The starting design was an antibody Fv modelled against Group-specific protein from Bacillus, with loops from both its heavy and light chains resting on the target.

Target sequence: MTFEDNRKLGIQQGCIVITDQSQYLVVKKNENYSLLSIATAECINFEVSLEHLEEMVQVDLKEKIQDIIPPENIKIVAQNRI

Starting design: VH: EVQLVESGGGLVQPGRSLRLSCAASGFTLDDYRSNWVRQAPGKGLEWVSGINSDGSSTSYADSVQGRFTISRDNGKNSLYLQMNSLRAEDTALYFCAKKVREGGSLWDLDVWGQGTMVTVSS VL: QSELTQPRSVSGSPGQSVTISCTGSSSNVGRLFAVHWYQQHPGKAPKLLISGDDDRPSGVPDRFSGSKSGNTASLTISGLQAEDEADYYCQSVDVNVPRLVFGTGTDVTVL

The predicted pose of the binder on its target:
């Protein structure tokens, strides 16, 4: 068994795309990709191929990509209620 | 020359079926969605259905959902629309249309066919 | 159900400017995404004029321009010419189920 640790710093399933307007989780359904708004939990359901997501964000959403957070750098934390 | 050419239209009775074809030439089908758009006589444009390059994502207008099926055959460089349970309100000129040029919006339609006429009448 | 609202008609004299609005209520996320514009002469297929709100494809005269602000997109035809007499449609995408949405269409008349 061989392992490749060739982490991709671009858009991939499970990354967070941070734009000048919002934050999105890249989600997959049936080999197609959409964006889930972190703030609203609403899905922008374009169902496109992975290689088209960057252009979709910049051209169709008109949002400037500021950062892409890989899945391995993401942690979901539930906090105790006060 | 980049072209889309529709065929298969005609006069049919309500409740019957037709299959439309759209042949692409001058380019190889690639990653962008392909669409059927119709226009009833004297009316505006209405999107009918769309399909992505590998067929894994299809969508339909509410008015045709469950009656129409979009498909593609990449080996024949062709797009199809199976139209079942036809109604008088399906009478229209049917265009195939898609994005072909690289870059820019994923959802514009820069290449259109000339359309094929479907008339549903008793 | 989903459609983009356009004025039924606009008119102008040769050399003048006309502007066509396209107002969206089609998205459940409250946004009008990129808007595209088409010209259709009688008996012809539509032709793409403007993509992505303001991008003019190669071969489209520079008297056609597009813009978008909020949930309203606009097509402006400056220096109006007789051949600009046609129907014009806006189009966007609805992201609840990926589908295209056309505007109601605008008849442009050159006086």
């Amino acid at each position: 068994m061989t392992f490749e640790d060739n982490r991709k710093l671009g858009i991939q399933q499970g990354c967070i795309v941070i734009t000048d307007q919002s934050q999105y989780l890249v989600v997959k359904k049936n080999e197609n990709y959409s964006l889930l708004s972190i703030a609203t939990a609403e899905c922008i359901n374009f169902e496109v191929s992975l290689e088209h997501l960057e252009e979709m964000v910049q051209v169709d959403l008109k949002e400037k990509i500021q950062d892409i957070i890989p899945p391995e750098n993401i942690k979901i934390v539930a906090q105790n209620r006060i | 020359e980049v072209q889309l050419v529709e065929s298969g239209g005609g006069l049919v009775q309500p409740g019957r079926s037709l299959r439309l074809s759209c042949a692409a030439s001058g380019f190889t089908l690639d990653d962008y969605r392909s669409n059927w758009v119709r226009q009833a006589p004297g009316k505006g444009l209405e999107w009918v259905s769309g399909i992505n390059s590998d067929g894994s994502s299809t969508s339909y207008a509410d008015s045709v959902q469950g009656r129409f099926t979009i498909s593609r055959d990449n080996g024949k460089n062709s797009l199809y629309l199976q139209m079942n349970s036809l109604r008088a309100e399906d009478t229209a000129l049917y265009f195939c249309a898609k994005k072909v040029r690289e870059g820019g919006s994923l959802w514009d339609l820069d290449v259109w066919g000339q359309g094929t006429m479907v008339t549903v009448s008793s | 159900q989903s459609e983009l609202t356009q004025p039924r008609s606009v008119s102008g004299s040769p050399g003048q400017s006309v502007t066509i609005s396209c107002t969206g209520s089609s998205s459940n996320v409250g946004r009008l995404f990129a808007v595209h514009w088409y010209q259709q002469h009688p008996g012809k297929a539509p032709k793409l004029l403007i993509s992505g709100d303001d991008d003019r494809p190669s071969g489209v005269p520079d008297r056609f321009s597009g813009s978008k602000s909020g949930n309203t997109a606009s097509l402006t035809i400056s220096g109006l010419q007789a051949e600009d007499e046609a129907d014009y449609y806006c189009q966007s995408v609805d992201v609840n189920v990926p589908r295209l949405v056309f505007g109601t269409g605008t008849d442009v008349t050159v006086l």

Numbering is sequential along each chain; binder residues are marked heavy or light, and unmarked residues belong to the target. Heavy Leu106 and heavy Trp107 in CDR-H3 covered a largely hydrophobic patch formed by Phe46, Val48, His52 and Met56, while both chains hydrogen-bonded to Asp60. CDR-H2 reached Asn32 and Glu47, and the light chain made salt bridges with Lys62 and Glu63. All structures and effects on binding described here were computed, not measured.

The first step was heavy Arg33Lys/heavy Ser105Met/light Asp53Asn. The original residues had, respectively, grazed Glu47, hydrogen-bonded to Asp60 and rested against Lys62. Predicted binding fell sharply, and the starting design was retained. The variant could not be placed reliably; losing the serine hydroxyl beside Asp60 was one plausible cause.

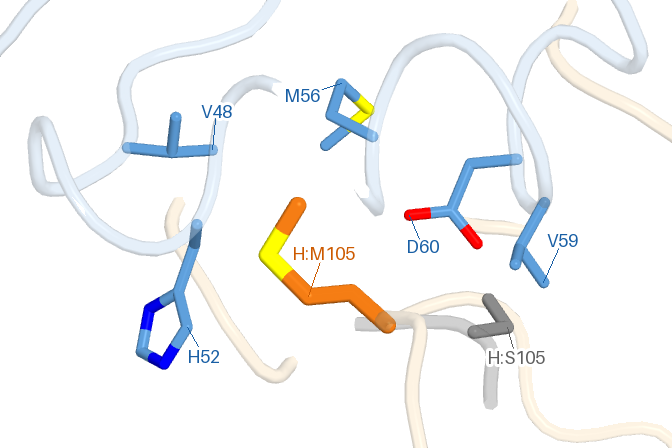
Heavy Ser105Met is shown near target Met56, Val59 and Asp60, with the old side chain gray, the new one orange and target residues blue. Dashes in these pictures mark polar contacts in a single prediction; the text counts only contacts that most of the models share.

Light Phe33Pro/light Val95Ile changed a ring lying against Ile44 and Leu61 and a valine that touched Ile44 and Phe46 and bonded to the Asn45 backbone. In the modelled complex this change was roughly affinity-neutral, and it was not kept. Isoleucine reproduced the valine's contacts, whereas proline only brushed Asp60, and light Asp54 lost its salt bridge to Lys62. Neither the ring nor that bridge appeared essential.

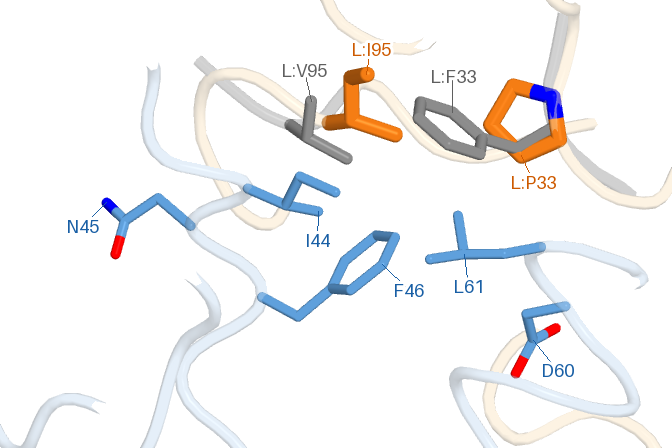
Light Val95Ile/light Phe33Pro is shown with target Ile44, Phe46, Asp60 and Leu61.

Next came heavy Asn52Thr/heavy Asp54Asn/heavy Trp107Phe. The asparagine had bonded to Asn32, the aspartate had lacked a stable partner, and the tryptophan had covered Phe46, Val48 and Asp60. The prediction was an improvement, making this the best design so far. Heavy Thr52 made little contact, but heavy Asn54 hydrogen-bonded to Asn32 and the Glu31 backbone, and heavy Phe107 exchanged Val48 for Met56. Removing a negative charge near Glu31 may have helped, as may fitting a smaller ring into the hydrophobic patch.

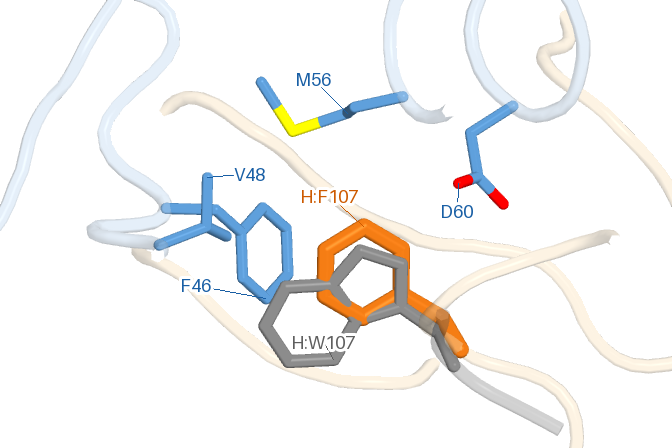
Heavy Trp107Phe is shown with target Phe46, Val48, Met56 and Asp60.

On that background, heavy Leu106Glu/light Val95Asn/light Arg99Met replaced the leucine over Val48, His52 and Met56, the valine against Ile44 and Phe46, and an arginine skimming Phe46. In a word, predicted binding was worse, and the mutations were dropped. Glutamate hydrogen-bonded to His52 but lost Met56, while asparagine kept only a faint contact with Asn45. Both polar replacements probably suited these nonpolar surfaces poorly.

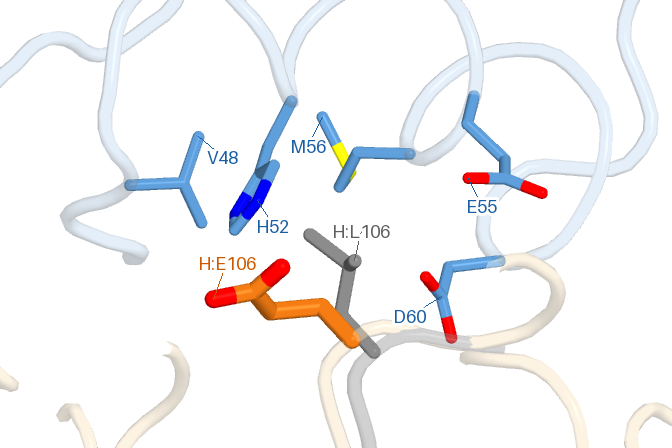
Heavy Leu106Glu is shown with target Val48, His52 and Met56.

Heavy Ser56Pro/heavy Leu106Gln/light Ala34Asp altered the same leucine, a serine bonded to the Asn30 backbone, and an alanine held against Asp60 by a backbone hydrogen bond. Computed binding dropped steeply, and the variant was discarded. No dependable arrangement emerged, although a carboxylate beside Asp60 would be expected to repel it, and proline could have distorted CDR-H2.

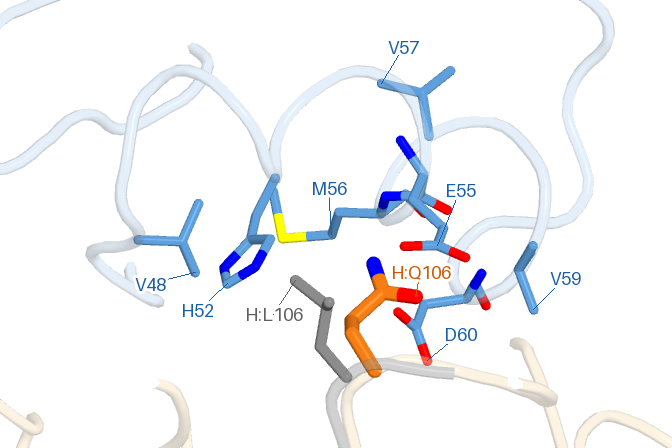
Heavy Leu106Gln is overlaid on the earlier design's pose, near target Val48, His52 and Met56.

The following step, heavy Asn54Thr/heavy Ser57His/light Asn96Tyr, involved residues that had all made hydrogen bonds: the first to Glu31 and Asn32, the second to Glu47, and the third, through its backbone, to Asn45. It was predicted to be strongly affinity-reducing and was set aside. With the binder's position uncertain, disruption of the short polar contacts of CDR-H2 remained only a possible explanation.

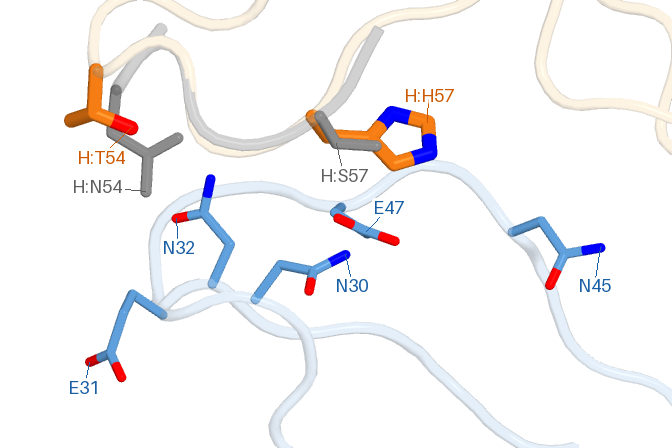
Heavy Ser57His/heavy Asn54Thr is overlaid on the earlier design's pose, near target Glu31, Asn32 and Glu47.

Heavy Asn54Gly/heavy Gly103Asp/light Arg99Lys changed that same partner of Glu31 and Asn32, a glycine just reaching Glu55, and the arginine at the edge of Phe46. The computed result was a major setback, so nothing was carried forward. There was no trustworthy model of the contacts, but deleting the amide and placing an acid near Glu55 could each have contributed.

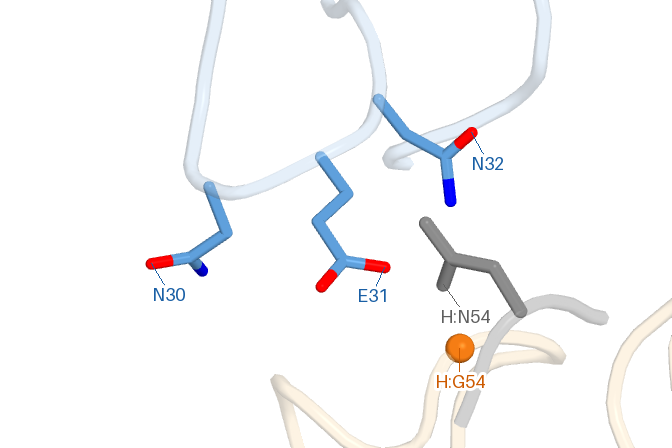
Heavy Asn54Gly is shown with target Asn30, Glu31 and Asn32.

Heavy Leu106Asp/light Val95Phe returned to the leucine on Val48, His52 and Met56 and the valine on Ile44 and Phe46. Put simply, the prediction was worse, and the pair was not adopted. Phenylalanine preserved the valine's contacts and added Leu61. Aspartate bonded to His52 but gave up Val48 and Met56 and brought its charge close to Asp60, making it the likelier source of the loss.

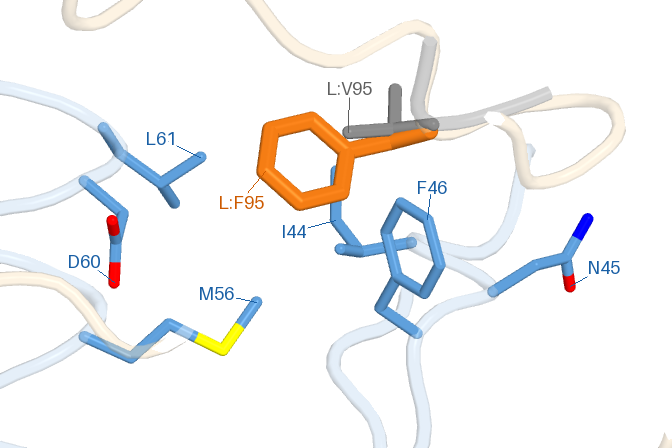
Light Val95Phe is shown with target Ile44, Phe46 and Leu61.

In heavy Asn54Ser/heavy Phe107Trp, the outgoing asparagine had bonded to Glu31 and Asn32, and the phenylalanine had lain against Phe46, Met56 and Asp60. Modelled binding went down greatly, leaving the best design so far unchanged. Serine found no lasting contact, and tryptophan retained only Phe46. Serine was perhaps too short to reach the target, and the larger ring less well seated, though their effects could not be separated.

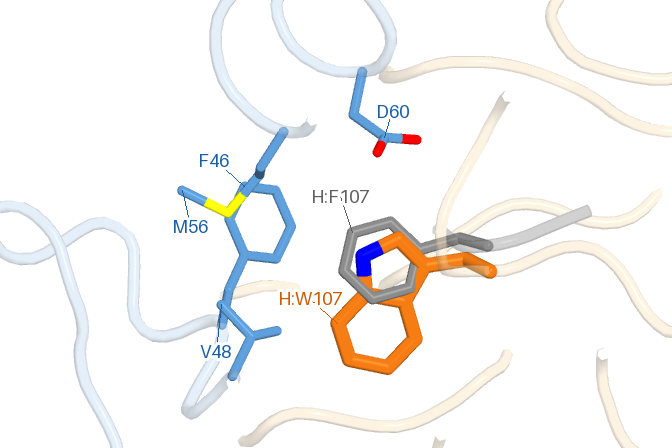
Heavy Phe107Trp is shown with target Phe46, Val48, Met56 and Asp60.

Heavy Asp31Lys/light Pro98Ala replaced an aspartate grazing His52 and a proline resting on Asn45 and Phe46. For the modelled complex this was an affinity-enhancing change, and both mutations were carried forward. The new residues made the same contacts as the old, while light Leu100 newly met Phe46. The contacts explained little, but exchanging a negative charge for a positive one may have suited this acidic target.

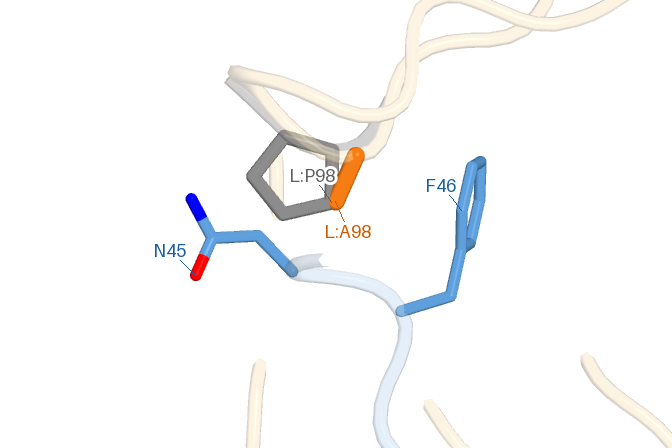
Light Pro98Ala is shown with target Asn45 and Phe46.

Light Arg31Tyr/light Ala34Asn/light Asn96Thr followed. The arginine had paired with Glu63 and bonded to the Leu61 backbone, while the alanine and asparagine had made backbone bonds to Asp60 and Asn45, respectively. This amounted to a large predicted setback and was rejected. Tyrosine merely brushed Tyr24, and threonine hardly reached Asn45. Light Asn34 bonded to Asp60 and the Val59 backbone, but heavy Phe107 lost Met56 and Asp60. The new bonds apparently could not offset the lost salt bridge and packing.

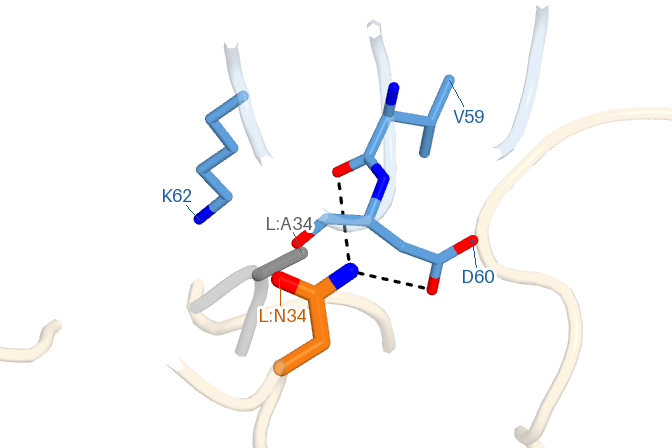
Light Ala34Asn is shown with target Val59, Asp60 and Lys62.

Heavy Ser105Lys/heavy Leu106Trp/light Val93Phe enlarged the serine bonded to Asp60, the leucine covering Val48, His52 and Met56, and a valine touching Phe46. In short, expected binding was far worse, and none was kept. The complex could not be modelled with confidence, possibly because the centre of the interface had no room for so much added bulk.

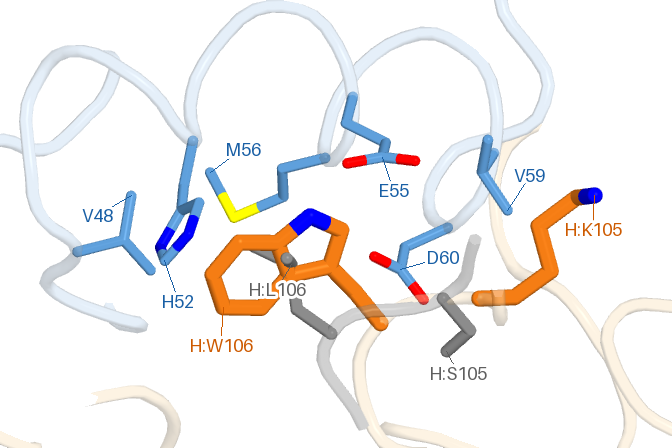
Heavy Leu106Trp/heavy Ser105Lys is overlaid on the earlier design's pose, near target His52, Met56 and Asp60.

In heavy Ser56Arg/light Asn28Asp/light Asn96Arg, the old residues had hydrogen-bonded to Asn30, Glu42 and Asn45, respectively. Predicted binding went up, and this became the best design so far. Heavy Arg56 lay along Asn30 and Glu31, light Arg96 kept the backbone bond to Asn45, and light Asp28 had no persistent contact. Heavy Asn54 now bonded to the Asn30 backbone and released Asn32. The arginines may have complemented the target's negative charge, although neither formed a salt bridge.

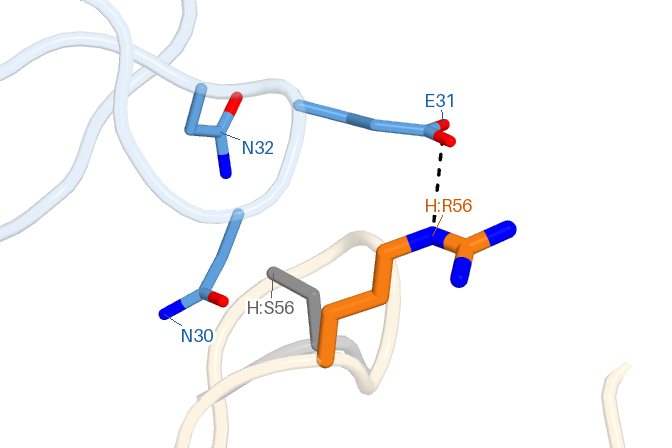
Heavy Ser56Arg is shown with target Asn30, Glu31 and Asn32.

Heavy Asn54Asp/light Arg31Lys/light Ala98Phe then changed the asparagine bonded to Asn30, the arginine engaging Leu61 and Glu63, and the alanine against Asn45 and Phe46. The variant was computed to be markedly affinity-reducing and was dropped. Lysine preserved the arginine's interactions and added a bond to Gln21, aspartate bonded to Asn32, and phenylalanine touched only Phe46. Elsewhere, heavy Arg56 lost Asn30 and heavy Phe107 traded Met56 for Val48. The restored acid or the bulky ring may have shifted the interface.

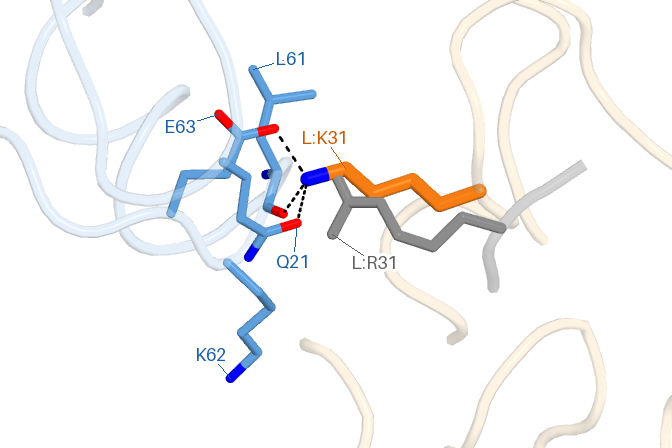
Light Arg31Lys is shown with target Gln21, Leu61 and Glu63.

Heavy Ser105Ile/heavy Leu106Arg replaced the hydroxyl partner of Asp60 and the leucine on Val48, His52 and Met56. The predicted outcome was a severe setback, and the pair was not retained. Isoleucine settled against Phe46, Met56 and Asp60, while arginine made only glancing contact with Asp60. Heavy Tyr32 left His52, and Glu55 exchanged its bond to heavy Gly104 for a salt bridge with heavy Arg101. The loop had probably rearranged because the hydrophobic patch accommodated arginine poorly.

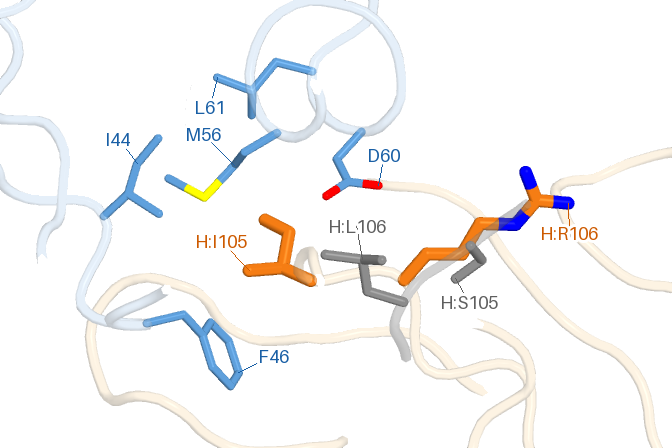
Heavy Ser105Ile/heavy Leu106Arg is shown near target Phe46, Met56 and Asp60, with the old binder overlaid on the new pose.

The best design overall combined heavy Asp31Lys/Asn52Thr/Asp54Asn/Ser56Arg/Trp107Phe with light Asn28Asp/Asn96Arg/Pro98Ala. It was predicted to bind far better than the starting design, and its interface was modelled with confidence.

Final design: VH: EVQLVESGGGLVQPGRSLRLSCAASGFTLDKYRSNWVRQAPGKGLEWVSGITSNGRSTSYADSVQGRFTISRDNGKNSLYLQMNSLRAEDTALYFCAKKVREGGSLFDLDVWGQGTMVTVSS VL: QSELTQPRSVSGSPGQSVTISCTGSSSDVGRLFAVHWYQQHPGKAPKLLISGDDDRPSGVPDRFSGSKSGNTASLTISGLQAEDEADYYCQSVDVRVARLVFGTGTDVTVL

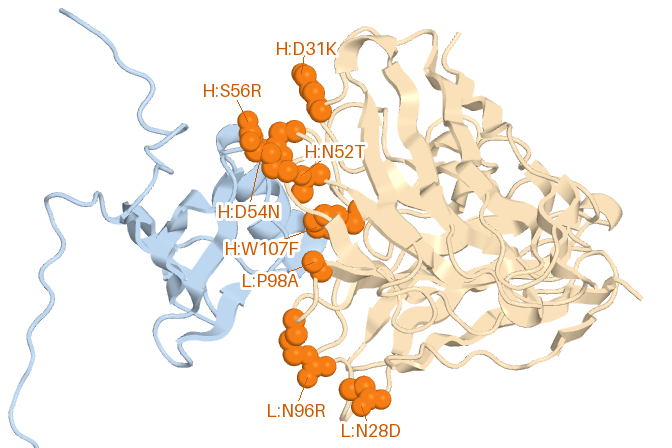
The whole final complex is shown with the target pale blue, the binder pale orange and side chains differing from the start as orange spheres.

Because mutations always came in groups, preferences at single positions remained inferences. The predictions favored moderately sized hydrophobic side chains at the centre: heavy Leu106 over Val48, His52 and Met56, heavy Phe107 against Phe46 and Met56, and light Val93, light Val95 and light Ala98 around Phe46, with isoleucine apparently tolerated at light position 95. Beside Asp60 they favored small residues, heavy Ser105 for its hydroxyl and light Ala34 for a close backbone approach. At the rim they favored the neutral amide of heavy Asn54, a basic partner for Glu63 at light position 31, and added positive charge at heavy positions 31 and 56 and light position 96. They argued against polar, charged or oversized replacements for heavy Leu106, larger side chains at heavy position 105 or light position 34, and acids placed next to the target's Glu31, Glu55 or Asp60.